# Mutating a minibinder against a bacterial DUF1330 protein

A methionine stood out on the surface of the target, a bacterial DUF1330 domain-containing protein. It projected from a helix, offering a flexible, greasy side chain amid positively charged lysines and arginines. Structures and outcomes alike came from computer prediction of the interface, with nothing measured at the bench.

Target sequence: MTAPAYLLVEMKISDPERYKQYMAEAPAAVKAAGGEYLVRGGRHECLEGDWNPARVAMLRFPSYEAAKSFYDGQMYRAARVHRQDATDYFNMVLVEGVDAPV

Starting binder, 93 residues: GKYLVTLEVGGEKYSFTAEFDTPEEARDYILEFLEKVKEENEKNLNEERPVKLTVVYNGKKSEFEMLEPIDDPVMIADTFHDYIDLFKEKNDN

The two are predicted to dock like this:
């Protein structure tokens, strides 16, 4: 059994018309790699510290390698072109999960 | 305000127009609608596209289109929910 992996994403959208093309294409790339959205721009608040992102997304993949294949794959490369110059920032971190709850 | 939502699958082959109080209610209705269209067209899913959303809120109108087949109605409905939320944020006063 392989540990799941997660993409932790934050962004601030500056050009919604360009960004919507990314929104239309990115989900298919996620699905093709066996991923799923856990958070998609949901309500959030900063409970401690200085991190207060404009918008948050979180995805789960069946493995670290599946998430890397998603990011490096042709489908996602095509989709992410549409978010270039459409955000003030876009930060994405890949994190390996645990095999079982702690 | 209310959300006036039009959804069109395969042009106007399957469509609805309805008002909703929240993006979540619109998403749930879209999901149920797409599931029924999928069930009626299991042999021809690739022909049931594009899926086009038109939303009107606070006097502003926007269109959003997905070219994917409707074999995953949850993915489509959730993407439209995300888009309606973004549209609301840009047009709330």
């Amino acid at each position: 059994m392989t540990a799941p992996a997660y993409l932790l994403v934050e962004m601030k959208i500056s050009d919604p018309e360009r960004y919507k093309q990314y929104m239309a294409e990115a989900p298919a790339a996620v699905k093709a790699a066996g991923g799923e959205y856990l958070v998609r721009g949901g309500r959030h608040e900063c409970l401690e510290g200085d991190w207060n992102p404009a918008r948050v997304a979180m995805l789960r993949f069946p493995s670290y390698e599946a998430a890397k294949s998603f990011y490096d794959g042709q489908m996602y490369r095509a989709a992410r072109v549409h978010r270039q110059d459409a955000t003030d920032y876009f930060n994405m971190v890949l994190v390996e999960g645990v095999d079982a709850p702690v | 305000g209310k959300y006036l939502v039009t959804l069109e699958v395969g042009g106007e082959k399957y469509s609805f127009t309805a008002e909703f109080d929240t993006p979540e209610e619109a998403r749930d209705y879209i999901l149920e609608f797409l599931e029924k269209v999928k069930e009626e067209n299991e042999k021809n899913l690739n022909e049931e596209r594009p899926v086009k959303l038109t939303v009107v809120y606070n006097g502003k109108k926007s269109e959003f289109e997905m070219l994917e087949p409707i074999d995953d109605p949850v993915m489509i409905a959730d993407t439209f929910h995300d888009y309606i939320d973004l549209f609301k944020e840009k047009n709330d006063n």

The binder met this site mainly through strand 4 and helix 2. From the strand, Phe64 lay against target Lys20, Met23 and Ala24. Along the helix, Asp82, Tyr83 and Leu86 gathered around target Met23, while Met75 and Lys90 reached target Pro27 and Pro16, respectively. Each mutant was compared with the baseline, meaning the best design up to that point.

## Met75 to Gln

Changing binder Met75 to Gln gave a predicted loss. The methionine, on helix 2, had rested against target Pro27, and the mutant could not be placed reliably on the target. Glutamine is similar in length but ends in a polar amide, probably a poorer partner for the hydrocarbon ring of proline.

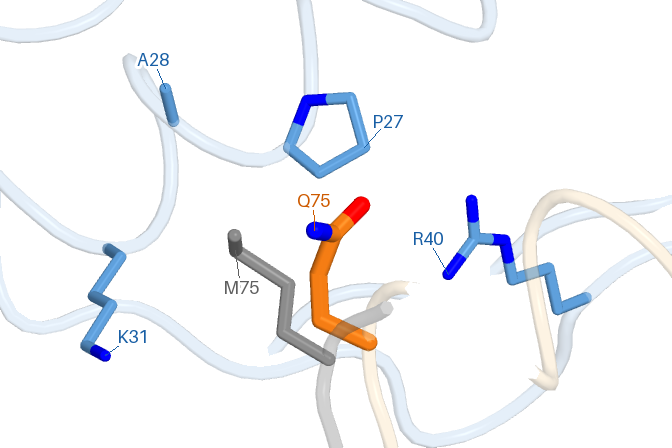
Binder Met75 to Gln near target Pro27, Ala28, Lys31 and Arg40, with the old side chain gray, the new one orange and target residues blue. Here and below, any dashes link polar atoms that lie close in one sampled model; the discussion ignores those that don't recur across predictions.

## Asp78 to Leu

The Asp78 to Leu mutant was predicted to bind worse. This helix 2 aspartate had only grazed target Arg40, yet its replacement left the binding arrangement uncertain. An acid may have helped near the arginine even without a salt bridge, since charges attract over a distance.

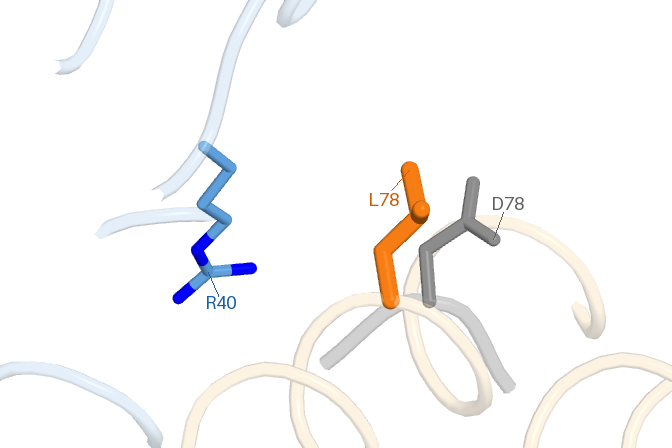
Binder Asp78 to Leu beside target Arg40.

## Asp82 to Ile

Replacing Asp82 with Ile was predicted to weaken binding. From helix 2, the aspartate had touched target Met23 and formed salt bridges with target Arg40 and Arg55. No dependable complex emerged for the mutant. Isoleucine might suit a neighbouring methionine, but it offered the arginines no counter-charge, which likely mattered more.

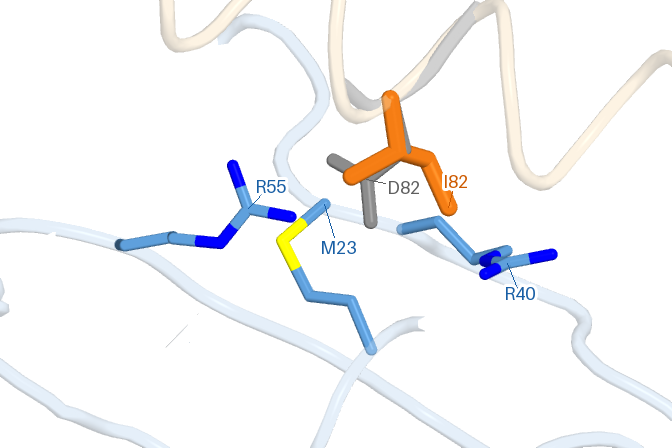
Binder Asp82 to Ile, overlaid on the baseline pose, with target Met23, Arg40 and Arg55.

## Leu86 to Arg

Leu86 to Arg produced a large predicted loss. The leucine, a helical turn beyond Asp82, had nestled against target Ile13 and Met23, whereas the mutant had no well-defined docking position. Arginine presumably brought a charge onto a nonpolar patch, in a region already rich in positive charge. The starting design remained the baseline.

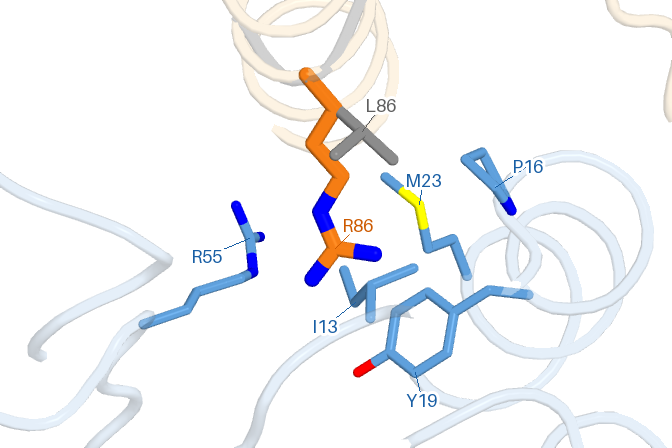
Binder Leu86 to Arg, overlaid on the baseline pose, with target Ile13, Pro16, Tyr19, Met23 and Arg55.

## Phe64 to Ile

Phe64 to Ile was predicted to strengthen binding, and this mutant became the baseline. On strand 4, isoleucine kept the contacts with target Lys20 and Ala24 but gave up the one with Met23. Nearby, binder Ser62 gained a hydrogen bond to target Glu17. A smaller, beta-branched side chain suits a strand and may have let this one settle better against the target helix.

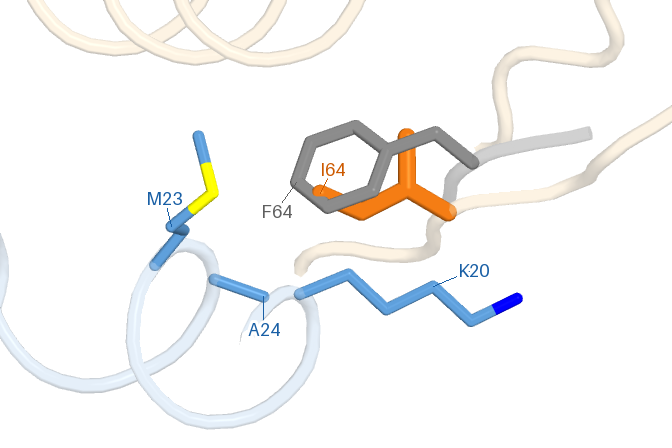
Binder Phe64 to Ile with target Lys20, Met23 and Ala24.

## Met66 to Tyr

A predicted loss followed the mutation of Met66 to Tyr. Either side chain at this strand 4 position lay against target Ala24, and the mutant even added a hydrogen bond from binder Lys90 to the backbone of target Ile13. The contacts did not explain the loss, and Met66 stayed.

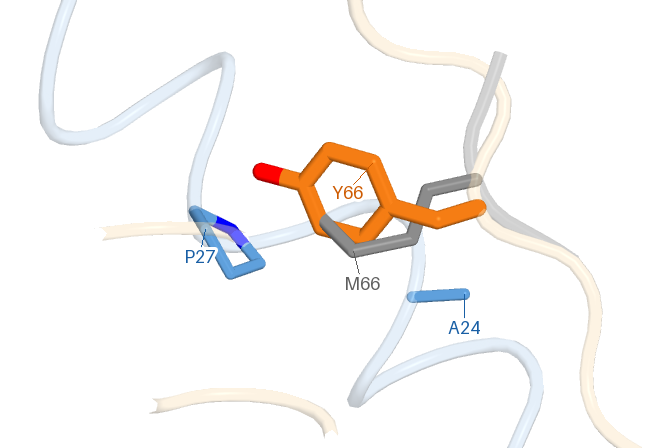
Binder Met66 to Tyr with target Ala24 and Pro27.

## Asp82 to Pro

With Asp82 changed to Pro, the binder was predicted to bind far worse. The aspartate had paired with target Arg40 and Arg55, and the mutant yielded no trustworthy placement. Proline removed the charge and, lacking a backbone amide hydrogen, probably also disturbed helix 2 where it faced target Met23.

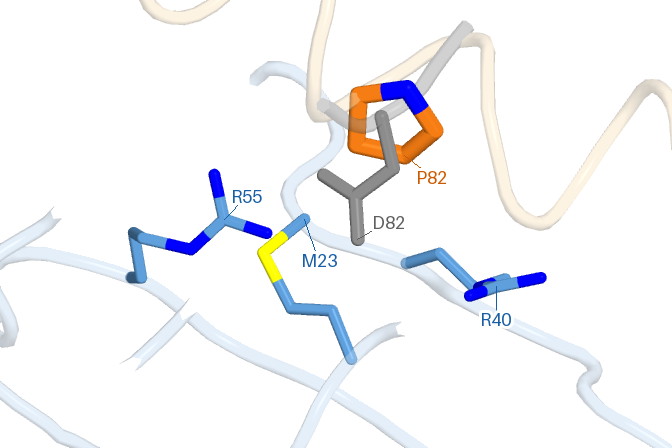
Binder Asp82 to Pro, overlaid on the baseline pose, with target Met23, Arg40 and Arg55.

## Ser62 to Glu and Asp72 to Ala

Together, Ser62 to Glu and Asp72 to Ala were predicted to weaken binding greatly. Ser62 on strand 4 had hydrogen-bonded to target Glu17, and Asp72 in a loop had formed a salt bridge with target Lys31. How the mutant docked was unclear. One mutation may have set acid against acid while the other removed a charge pair, but their shares of the loss could not be separated.

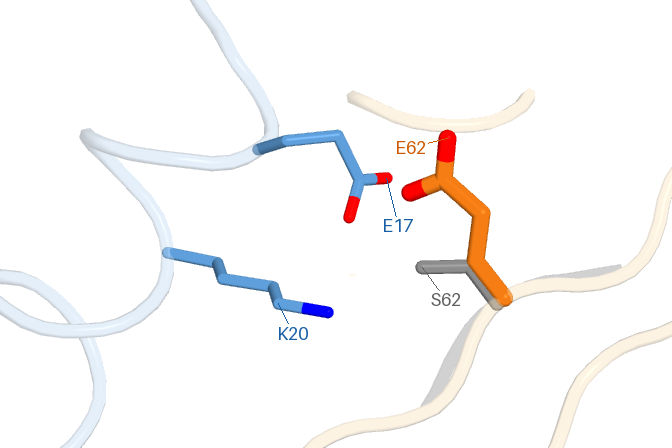
Binder Ser62 to Glu, overlaid on the baseline pose, with target Glu17 and Lys20.

## Asp72 to His

Asp72 to His came out as a predicted loss. Histidine still leaned on target Lys31 from the binder's loop, but the salt bridge was gone. Because histidine is mostly uncharged at neutral pH, this suggested that the lysine was better served by a negative charge than by contact alone.

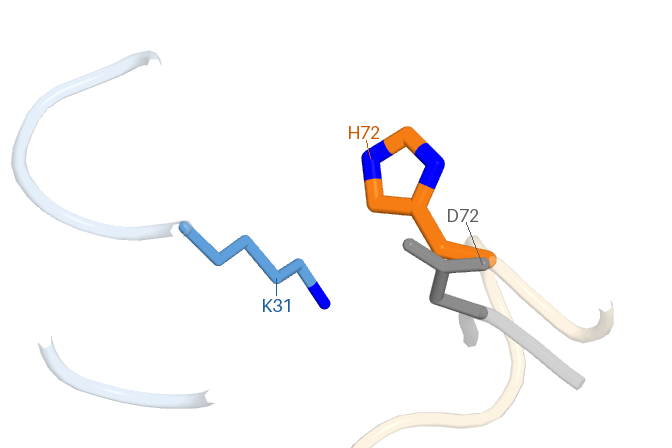
Binder Asp72 to His beside target Lys31.

## Asp82 to Gly and Leu86 to Ile

The mutant combining Asp82 to Gly with Leu86 to Ile was predicted to bind much worse. The original helix 2 residues had shared target Met23, with the aspartate also engaging Arg40 and Arg55 and the leucine reaching Ile13. The new contacts were too uncertain to read. Glycine removed the charge, and both replacements favor helices less than the originals, so either could have contributed. The baseline still carried only Phe64 to Ile.

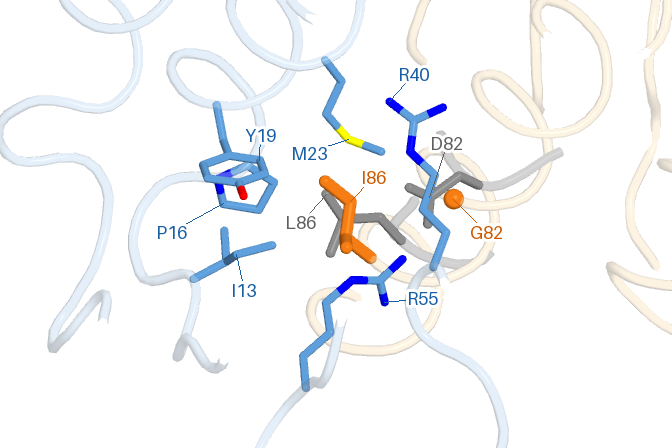
Binder Asp82 to Gly and Leu86 to Ile with target Ile13, Pro16, Tyr19, Met23, Arg40 and Arg55.

## Asp82 to Glu

Lengthening Asp82 to Glu brought a predicted gain and was carried forward. Glutamate preserved the salt bridges to target Arg40 and Arg55 and the contact with Met23, and it also lay against Arg40. Elsewhere, binder Met75 traded contact with target Lys31 for Tyr37. The extra methylene plausibly gave the acid an easier reach to the arginines. Of the replacements tried here, only this one kept the negative charge.

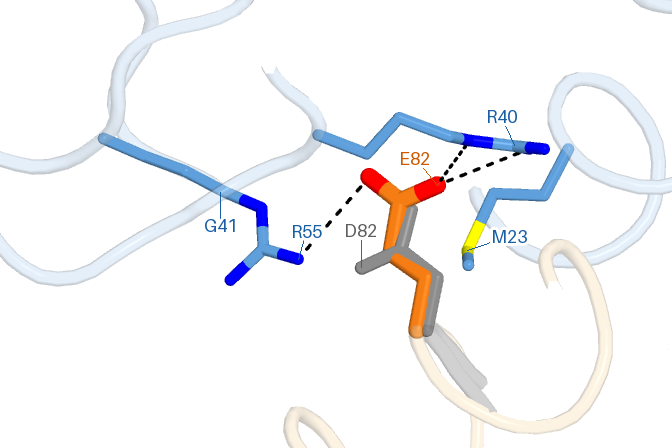
Binder Asp82 to Glu with target Met23, Arg40, Gly41 and Arg55.

## Tyr83 to Ser

Tyr83 to Ser caused a large predicted loss. The aromatic ring on helix 2 had covered target Lys20 and Met23, which serine scarcely reached. Binder Ser62 also lost its hydrogen bond to target Glu17, and binder Glu68 and Asp72 lost their packing against target Ala28 and Lys31, respectively. Such widespread changes suggested that the tyrosine helped seat the whole interface.

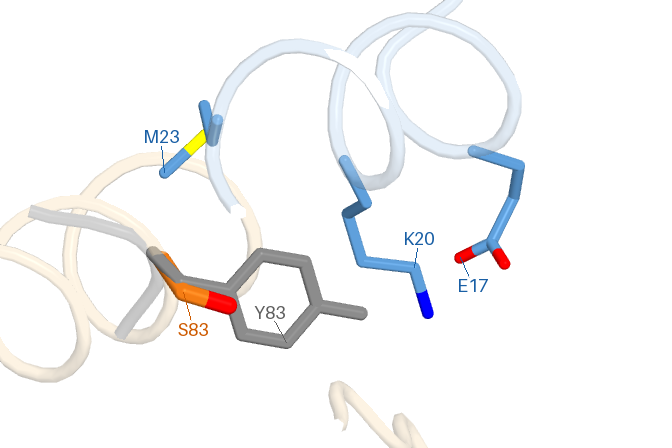
Binder Tyr83 to Ser with target Glu17, Lys20 and Met23.

## Glu63 to Asp

Shortening Glu63 to Asp was predicted to strengthen binding, so it joined the baseline. The backbone hydrogen bond from this strand 4 position to target Lys20 persisted. The additions lay farther off, where binder Ile70 met target Ala28 and binder Met75 regained target Lys31. A small shift in seating may have been responsible, as the local contact offered no explanation.

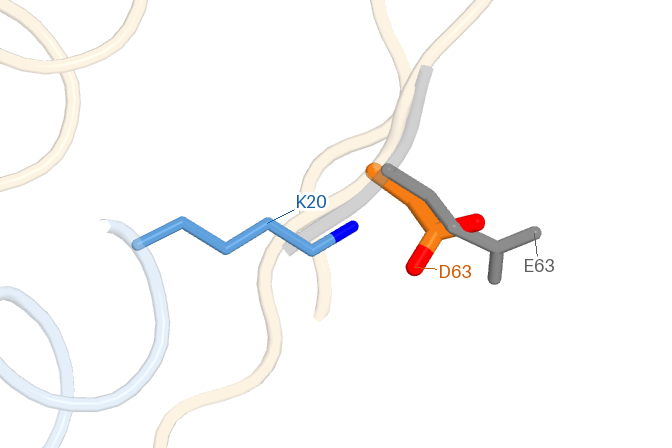
Binder Glu63 to Asp beside target Lys20.

## Asn46 to Phe

Predicted binding was essentially unchanged by Asn46 to Phe, which was not kept. Neither side chain in this loop made a lasting contact with the target. Contacts from binder Met66 to target Pro27 and from binder Glu68 to target Ala28 disappeared at no evident cost.

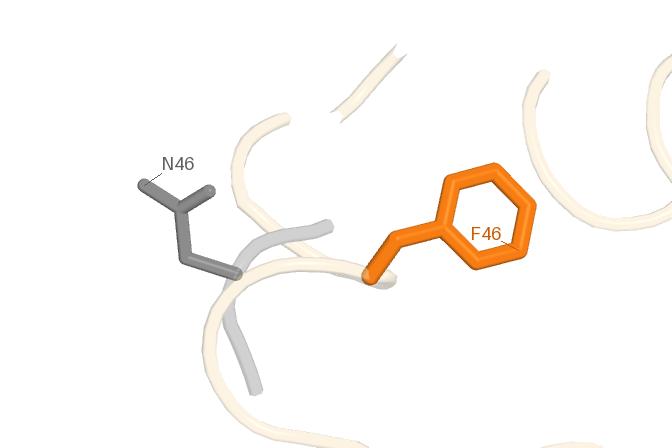
Binder Asn46 to Phe, with the baseline overlaid on the mutant pose and no target residue near enough to draw.

## Glu65 to Pro

The Glu65 to Pro mutant was predicted to bind worse and was set aside. Both residues merely brushed target Ala24. Binder Asp63 gained a salt bridge to target Lys20, binder Leu86 exchanged target Pro16 for Met23 and Arg55, and binder Met66 lost target Pro27. These mixed changes gave no clear cause, though proline may have disrupted the backbone hydrogen bonding of strand 4.

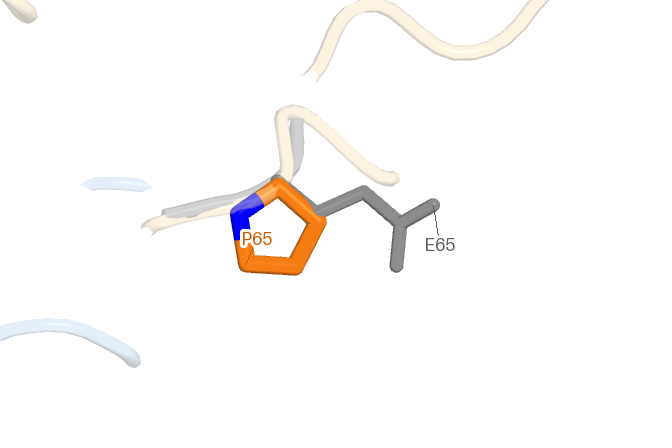
Binder Glu65 to Pro, with no target residue near enough to draw.

## Glu68 to Val and Phe87 to Trp

Glu68 to Val and Phe87 to Trp jointly gave a predicted gain, and both entered the baseline. On strand 4, valine gave up the glutamate's contact with target Ala28. On helix 2, tryptophan just reached target Glu17, where phenylalanine had made no consistent contact.

Binder Asp63 gained a salt bridge to target Lys20 and binder Leu86 settled on target Met23, while binder Met66, Ile70 and Met75 lost target Pro27, Ala28 and Tyr37, respectively. A better fit at the centre may have outweighed those losses, but neither mutation could be credited alone.

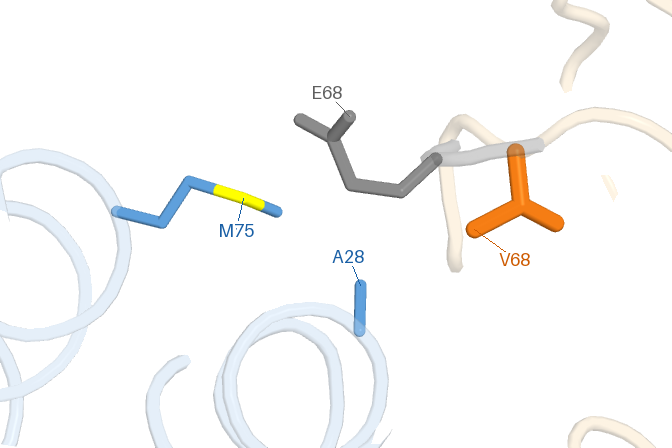
Binder Glu68 to Val with the target's Ala28 and the target's own Met75.

## Lys90 to Leu

After mutation of Lys90 to Leu, the binder was predicted to bind better, and the change was kept. The helix 2 lysine had touched target Pro16 and hydrogen-bonded to the backbone of target Ile13. Leucine retained only the proline contact, and binder Ser62 lost its hydrogen bond to target Glu17. A nonpolar side chain probably matched the proline ring better, and exposed hydrogen bonds often contribute little because water competes for them.

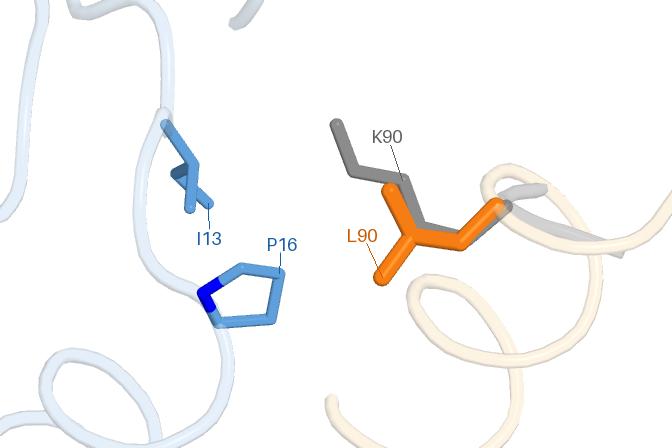
Binder Lys90 to Leu with target Ile13 and Pro16.

## The resulting design

The best design carried Glu63 to Asp, Phe64 to Ile, Glu68 to Val, Asp82 to Glu, Phe87 to Trp and Lys90 to Leu. It was predicted to bind far better than the start, and its interface was modelled with confidence.

Final sequence: GKYLVTLEVGGEKYSFTAEFDTPEEARDYILEFLEKVKEENEKNLNEERPVKLTVVYNGKKSDIEMLVPIDDPVMIADTFHEYIDLWKELNDN

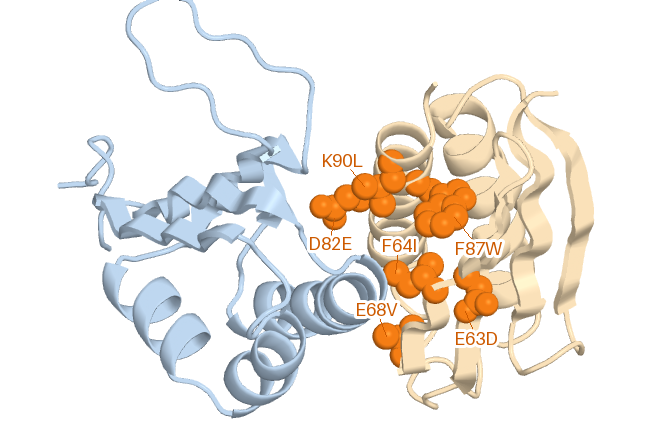
The whole final complex, with the target pale blue, the binder pale orange and the side chains that differ from the start as orange spheres.

## What the target wanted from a binder

The predictions favored a nonpolar centre. Around target Met23, this meant a large ring at binder position 83 and leucine at 86. Along the same target helix, it meant isoleucine at 64 against Lys20 and Ala24, methionines at 66 and 75 against Ala24 and Pro27, and leucine at 90 against Pro16.

Around that centre, they favored acids facing the target's positive charges. The clearest case was binder position 82, where glutamate was preferred even to aspartate opposite target Arg40 and Arg55. Aspartates suited position 72 by target Lys31, 78 near Arg40 and 63 by Lys20. In the final model, binder Asp71 and Glu89 also paired with target Lys31 and Arg55, and binder Thr79 hydrogen-bonded to target Arg40, though these positions were never varied.

The predictions disfavored removing the acids at binder positions 72, 78 or 82, shrinking Tyr83 to serine, and placing glutamine at 75, arginine at 86 or tyrosine at 66. They also argued against proline within the strand and helix that carried the interface.